Researcher: This site on the glyoxalase-like domain-containing protein from Nocardia mixes arginines and aspartates with aromatic and aliphatic patches. How does a 93-residue minibinder satisfy both charge and grease?

The target sequence is MQLKEIATPQDWADTYRELFGLPYVRVTSPGYVVLPLVESVAAVNTPEPLGALVLGEMTVRGIPGPVLVREHPPRRTFLAVFDGYPDLDRTARLDRQGVDIASHRSNVILPTGFGRHTHEGRWWARAPQRDESLPLLSEIVAAVERIAS

The starting binder is SREIIDEALDELSISELKIVFIRLLEKLLKKLKKSGSNPSAEELAESKISKLKSLDPDDPTDEEEIRNHYEMIIHLVSQVLSYEEIIDIARSN

Predicted starting complex, target first:
């Protein structure tokens, strides 16, 4: 039995805060680990197929940051620094592609295990790195727009 | 001000927050349809209403999704509705 497989949700929250520098990560009922999107932290959510291509584009361009996969419905979540919303026409075009933007007062559910069979249905397509800077929201939106055009 | 709106919304359960978001967007949509001047905002409001109606506030994954729309919804409605209108809807359940 691997010791990592018995880690509690609180152990994961502590790990995310202490090793990966994701601030304010906490445990909620019924035991999910969440990253509250406070201050300037934001997220871009995409459908899974689009998100896979966007991650590839970010990798080619050297845009860092963690990327989460959600199983149901299949989506990717890109953590970012909020630097403004795209204008309404761009936001509507993103919405047609299934892309939405979350910012403060929102939460992101984080994985509590290594792999895809967690009860929260989350896993890292690109794991957070210790002390890694998050990309700007506008950088991620531009990558989405390049792919979805 | 935005802080007063946030305080009013912070008092709501997730079920109440979902209802308030839908009511805000429906009020916004009604005003936008009368003016006809912003079809992108109409499209966004209609899309968000449909999405929110599909979400179960007792499901933690759906709670996450409801909250993920918070800032965009307030951003969108604040361009047309006064803060007094927003607070009135937030406090009427």

Modeller: It starts out using helices 1, 3 and 4. Every structure and binding effect here, however believable, is computed rather than measured.

Researcher: The first round swaps in L44M/D62E. Binder L44 rests against target T91, A92 and D95, while D62 has no lasting contact. I can only afford predicted improvements. Does this qualify?

Modeller: It doesn't; predicted binding falls sharply, so we keep the starting design. M44 has the same neighbours and E62 stays clear of the target, but binder S40 shifts its hydrogen bond from target D89 to R96. Helix 3 may sit differently, though neither swap is isolated.

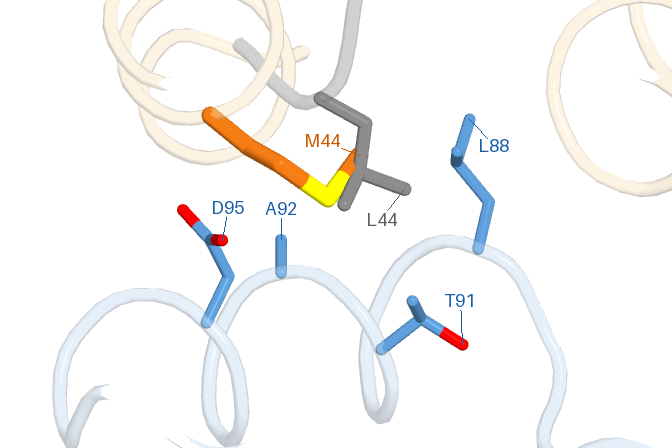
L44M beside target L88, T91, A92 and D95, with the old side chain gray, the new one orange and target residues blue. Throughout, dashed lines are the polar contacts of just the one model drawn; a bond that most other predictions lack is treated as absent in the text.

Researcher: Binder H69 touches target D100, and M72 lies against Y85 and T91. How would H69M/M72R change engagement?

Modeller: It weakens modelled engagement greatly, and is dropped. M69 leaves D100, while R72 keeps its neighbours but loses a backbone hydrogen bond to Y85. Either the lost contact or a charge against that uncharged patch could be responsible.

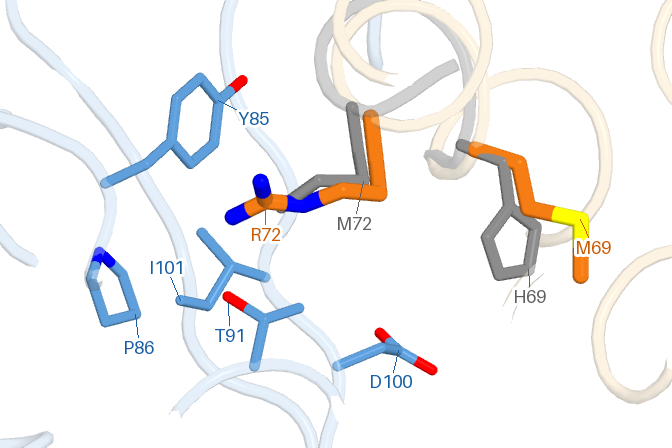
H69M/M72R near target Y85, T91 and D100.

Researcher: Binder D10 forms a salt bridge with target R105. Does D10M weaken or strengthen association?

Modeller: Neither, in the prediction, so D10 stays. Methionine only grazes R105, suggesting that this bridge is dispensable.

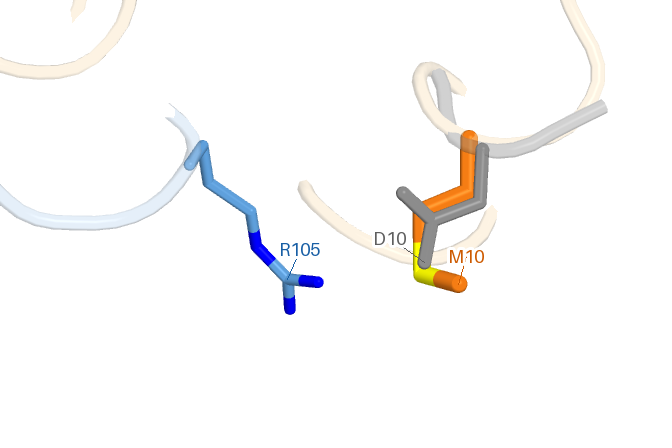
D10M beside target R105.

Researcher: Binder D6 also pairs with R105. Assume D6S were introduced. Is binding predicted to drop?

Modeller: No, it's predicted to stay about level, and we keep D6. Serine hydrogen-bonds to R105, and binder E71 gains a salt bridge there, which may compensate.

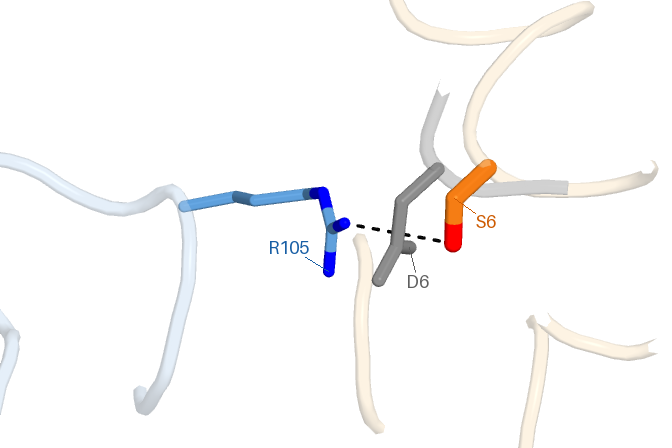
D6S beside target R105.

Researcher: Binder R67 hydrogen-bonds through its backbone to target S106. Quick question: does R67I bind better?

Modeller: No, it's predicted to bind far worse, so R67 stays. Isoleucine merely brushes R105 and S106. Its branched side chain might disturb the local fit, but the contacts don't explain so large a loss.

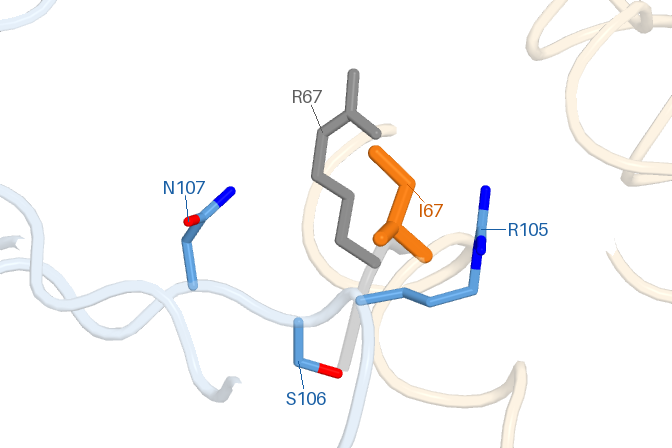
R67I near target R105, S106 and N107.

Researcher: Binder E43 lies along target R96 in a salt bridge. Characterise the outcome of E43K.

Modeller: Impaired binding is predicted, and the swap is discarded. Lysine finds no stable partner, probably because a positive charge now faces a positive arginine.

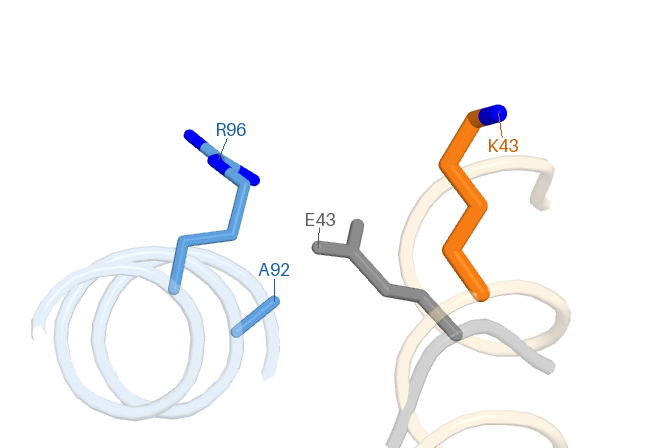
E43K near target A92 and R96.

Researcher: Binder E64 bridges to target R122, touches I109 and hydrogen-bonds to its backbone. Does E64A earn a place in my budget?

Modeller: It doesn't; computed binding drops steeply. Alanine loses all those contacts. The likely reason is that glutamate's carboxylate both pairs with a charge and accepts a backbone hydrogen bond, and a methyl group can do neither.

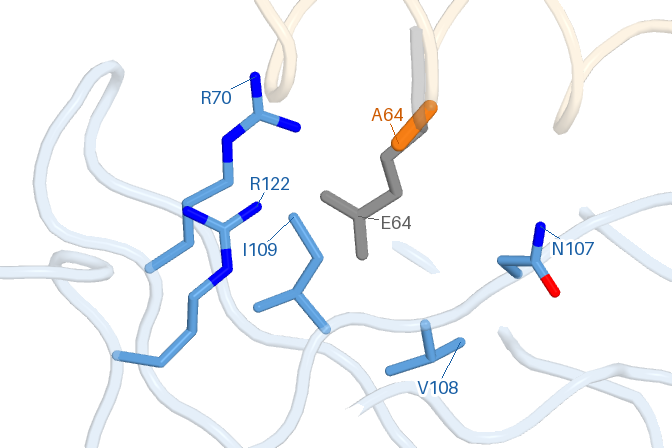
E64A near target I109 and R122.

Researcher: Binder E71 sits against target S103 and H104. What would E71Y do to engagement?

Modeller: It strengthens predicted engagement, making this the best design so far, and later swaps build on it. Tyrosine keeps both neighbours and reaches target F82 and Y85. Its ring probably covers aromatic surface that suits glutamate poorly. Binder E64 also gains a salt bridge to target R70.

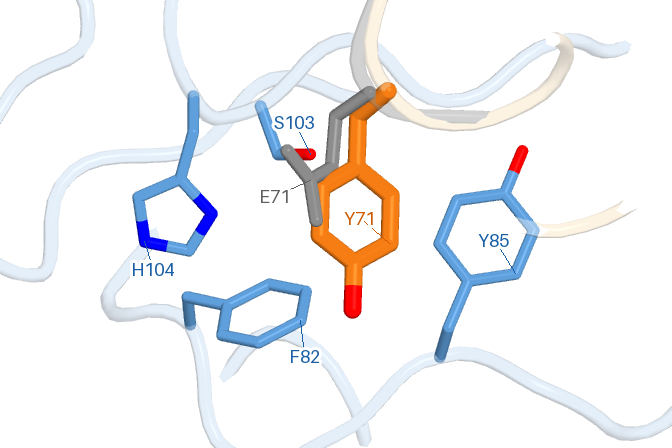
E71Y among target F82, Y85, S103 and H104.

Researcher: Binder D6 still pairs with target R105, and E64 now engages R70, R122, V108 and I109. Does D6N/E64D weaken or strengthen association?

Modeller: It weakens it greatly in the model, so neither swap is kept. N6 touches R105 without a salt bridge, and D64 hardly reaches R122. Given the tolerance of D6S, I suspect the shortened acid.

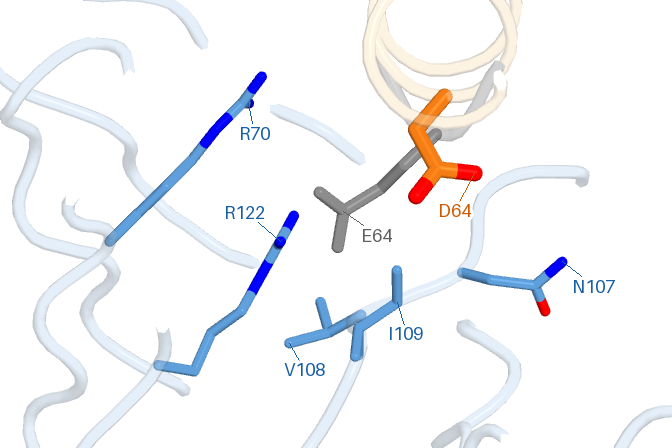
E64D near target R70, I109 and R122.

Researcher: Binder S47 hydrogen-bonds to target D95, and L76 skims L88. With S47K/L76M, is binding expected to drop?

Modeller: Yes, it's predicted to drop a long way, and the pair is dropped. K47 gains a salt bridge to D95 and M76 settles against L88, yet binder S40 loses target D89 and L44 loses T91. Local gains may come at the cost of helix 3's fit, though the blame can't be divided.

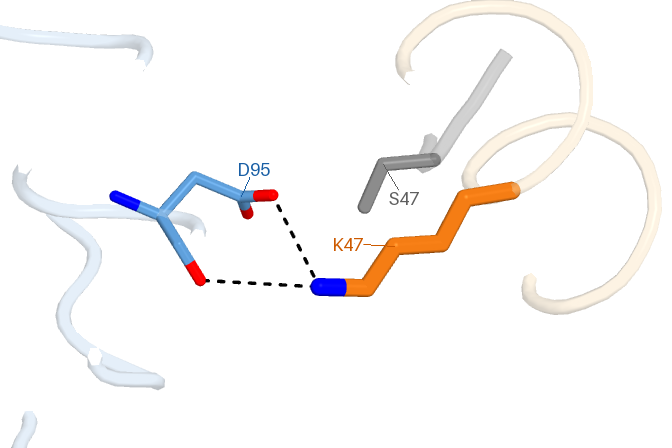
S47K beside target D95.

Researcher: Back to binder D6 and its bridge to target R105: does D6Y bind better?

Modeller: No, predicted binding stays about the same, so D6 remains. Tyrosine lies against R105, as aromatic rings often do with arginine. This position apparently needs no charge.

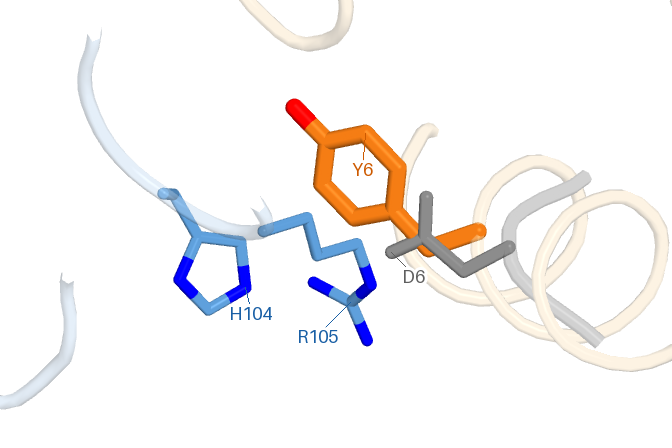
D6Y near target H104 and R105.

Researcher: Now characterise E64D alone, replacing the binder glutamate that holds target R70, R122, V108 and I109.

Modeller: Severely impaired binding is predicted, so E64 stays. Aspartate makes only glancing contact with N107 and I109. The charge is the same but the side chain is one carbon shorter, so reach seems essential. This swap is enough to account for the D6N/E64D result.

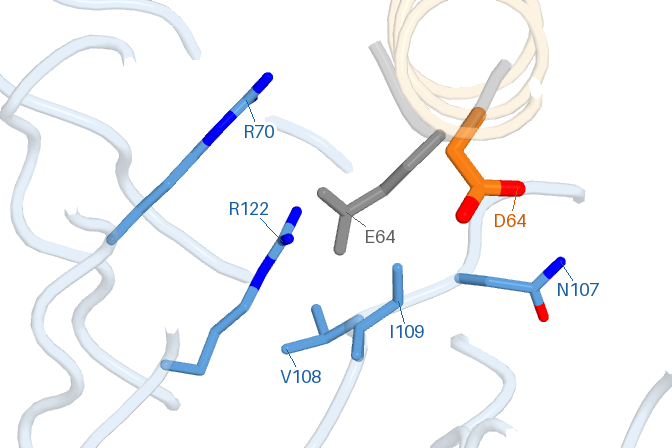
E64D near target N107, I109 and R122.

Researcher: Binder D10 pairs with target R105, and S40 hydrogen-bonds to D89. Is D10E/S40D worth my budget?

Modeller: It isn't; predicted binding falls heavily. E10 preserves its bridge. D40 gains one to R96 but sits close to D89, so repulsion between acids is the likelier cause, although it isn't isolated.

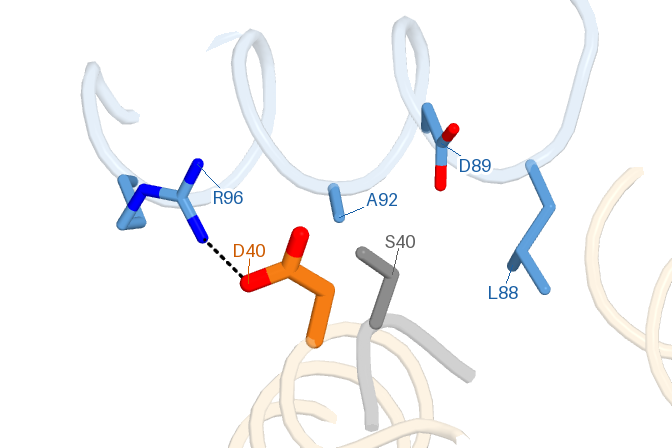
S40D near target D89 and R96.

Researcher: How would D6N/E64M alter engagement, replacing the binder's acids at target R105 and at R70 and R122?

Modeller: It weakens predicted engagement drastically, and is set aside. The complex is too uncertain to read contacts from. Methionine has length but no carboxylate, which would fit with position 64 needing both.

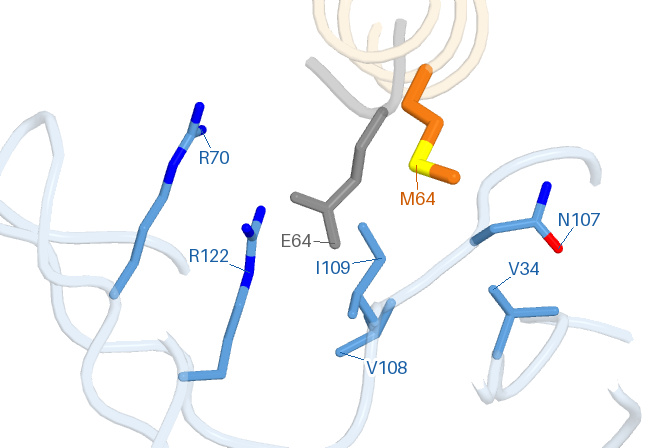
E64M near target R70, I109 and R122.

Researcher: Binder L44 nestles against target T91 and D95. Does L44H weaken or strengthen association?

Modeller: It weakens it greatly, by prediction, so leucine stays. Histidine hydrogen-bonds to D95 but leaves T91, while binder S40 and E43 lose target D89 and R96. As with the variant containing methionine here, helix 3's contacts change, suggesting that leucine's shape helps seat it.

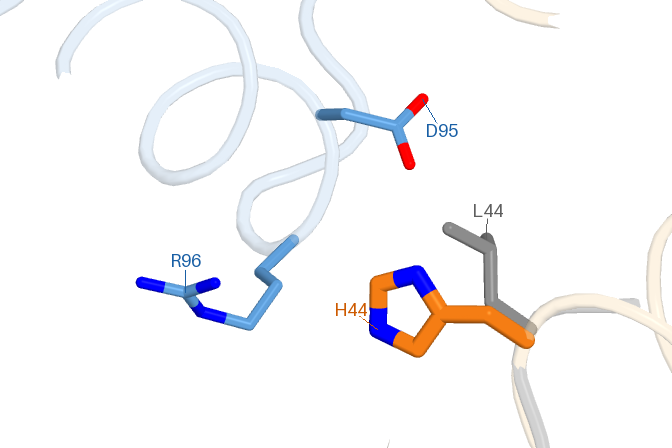
L44H near target D95 and R96, with the old binder laid onto the new pose.

Researcher: Binder N68 touches target A102 and S106 and hydrogen-bonds to the N107 backbone, while I74 has no regular target contact. Assume N68H/I74V were introduced. Is binding predicted to drop?

Modeller: No, it's predicted to rise, and both swaps join the best design so far. H68 keeps A102 and the N107 bond and adds a hydrogen bond to target N45. V74 stays off the interface. Histidine's extra reach is a plausible explanation, but neither swap is tried alone.

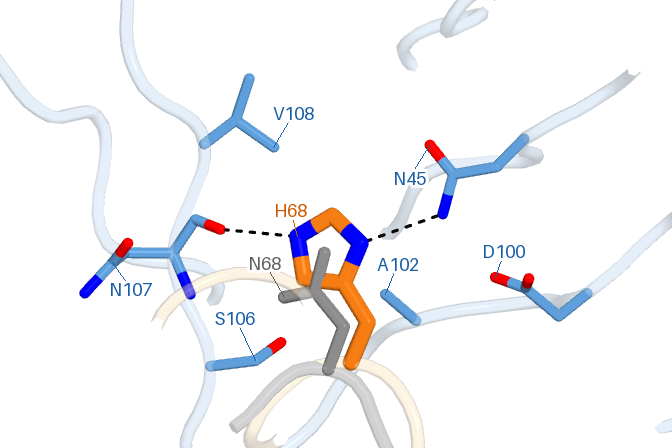
N68H among target N45, A102 and N107.

Researcher: Binder S47 hydrogen-bonds to target D95, and E65 bridges to R70 and R75. Does S47N/E65G bind better?

Modeller: No, it's predicted to bind worse, and isn't kept. N47 retains the D95 bond, whereas G65 loses its salt bridges. That loss, perhaps with glycine loosening the helix, is the more likely cause.

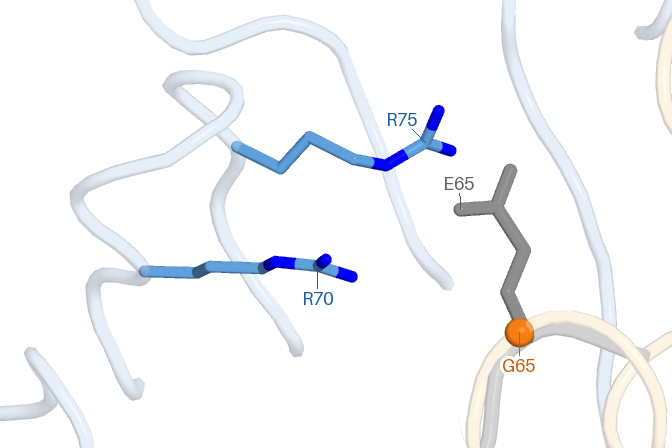
E65G near target R70 and R75.

Researcher: Which design comes out best overall?

Modeller: The one carrying N68H/E71Y/I74V. It is predicted to bind far better than the start, with a confidently modelled interface.

Its sequence is SREIIDEALDELSISELKIVFIRLLEKLLKKLKKSGSNPSAEELAESKISKLKSLDPDDPTDEEEIRHHYYMIVHLVSQVLSYEEIIDIARSN

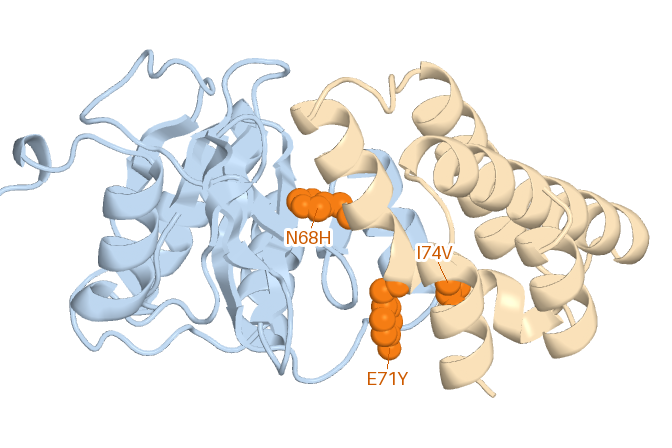
The final complex, with the target pale blue, the binder pale orange and the side chains that differ from the start as orange spheres.

Researcher: So what does this target want from a binder?

Modeller: The predictions favor a helix 4 with glutamate at 64, long enough to reach target R122 and the I109 backbone, and tyrosine at 71 against F82 and Y85. They also favor keeping R67 and, less certainly because these change only in pairs, an acid at 65 facing R70 and R75, histidine at 68 reaching N45, and the original H69 and M72.

On helix 3, they favor an acid at 43 opposite target R96, leucine at 44 against T91 and A92, and probably small, neutral hydrogen-bonding residues at 40 and 47. Binder positions 6 and 10, beside R105, look tolerant. The predictions argue against shortening or neutralising E64, placing like charges together, and adding a salt bridge or hydrogen bond at the expense of the surrounding fit.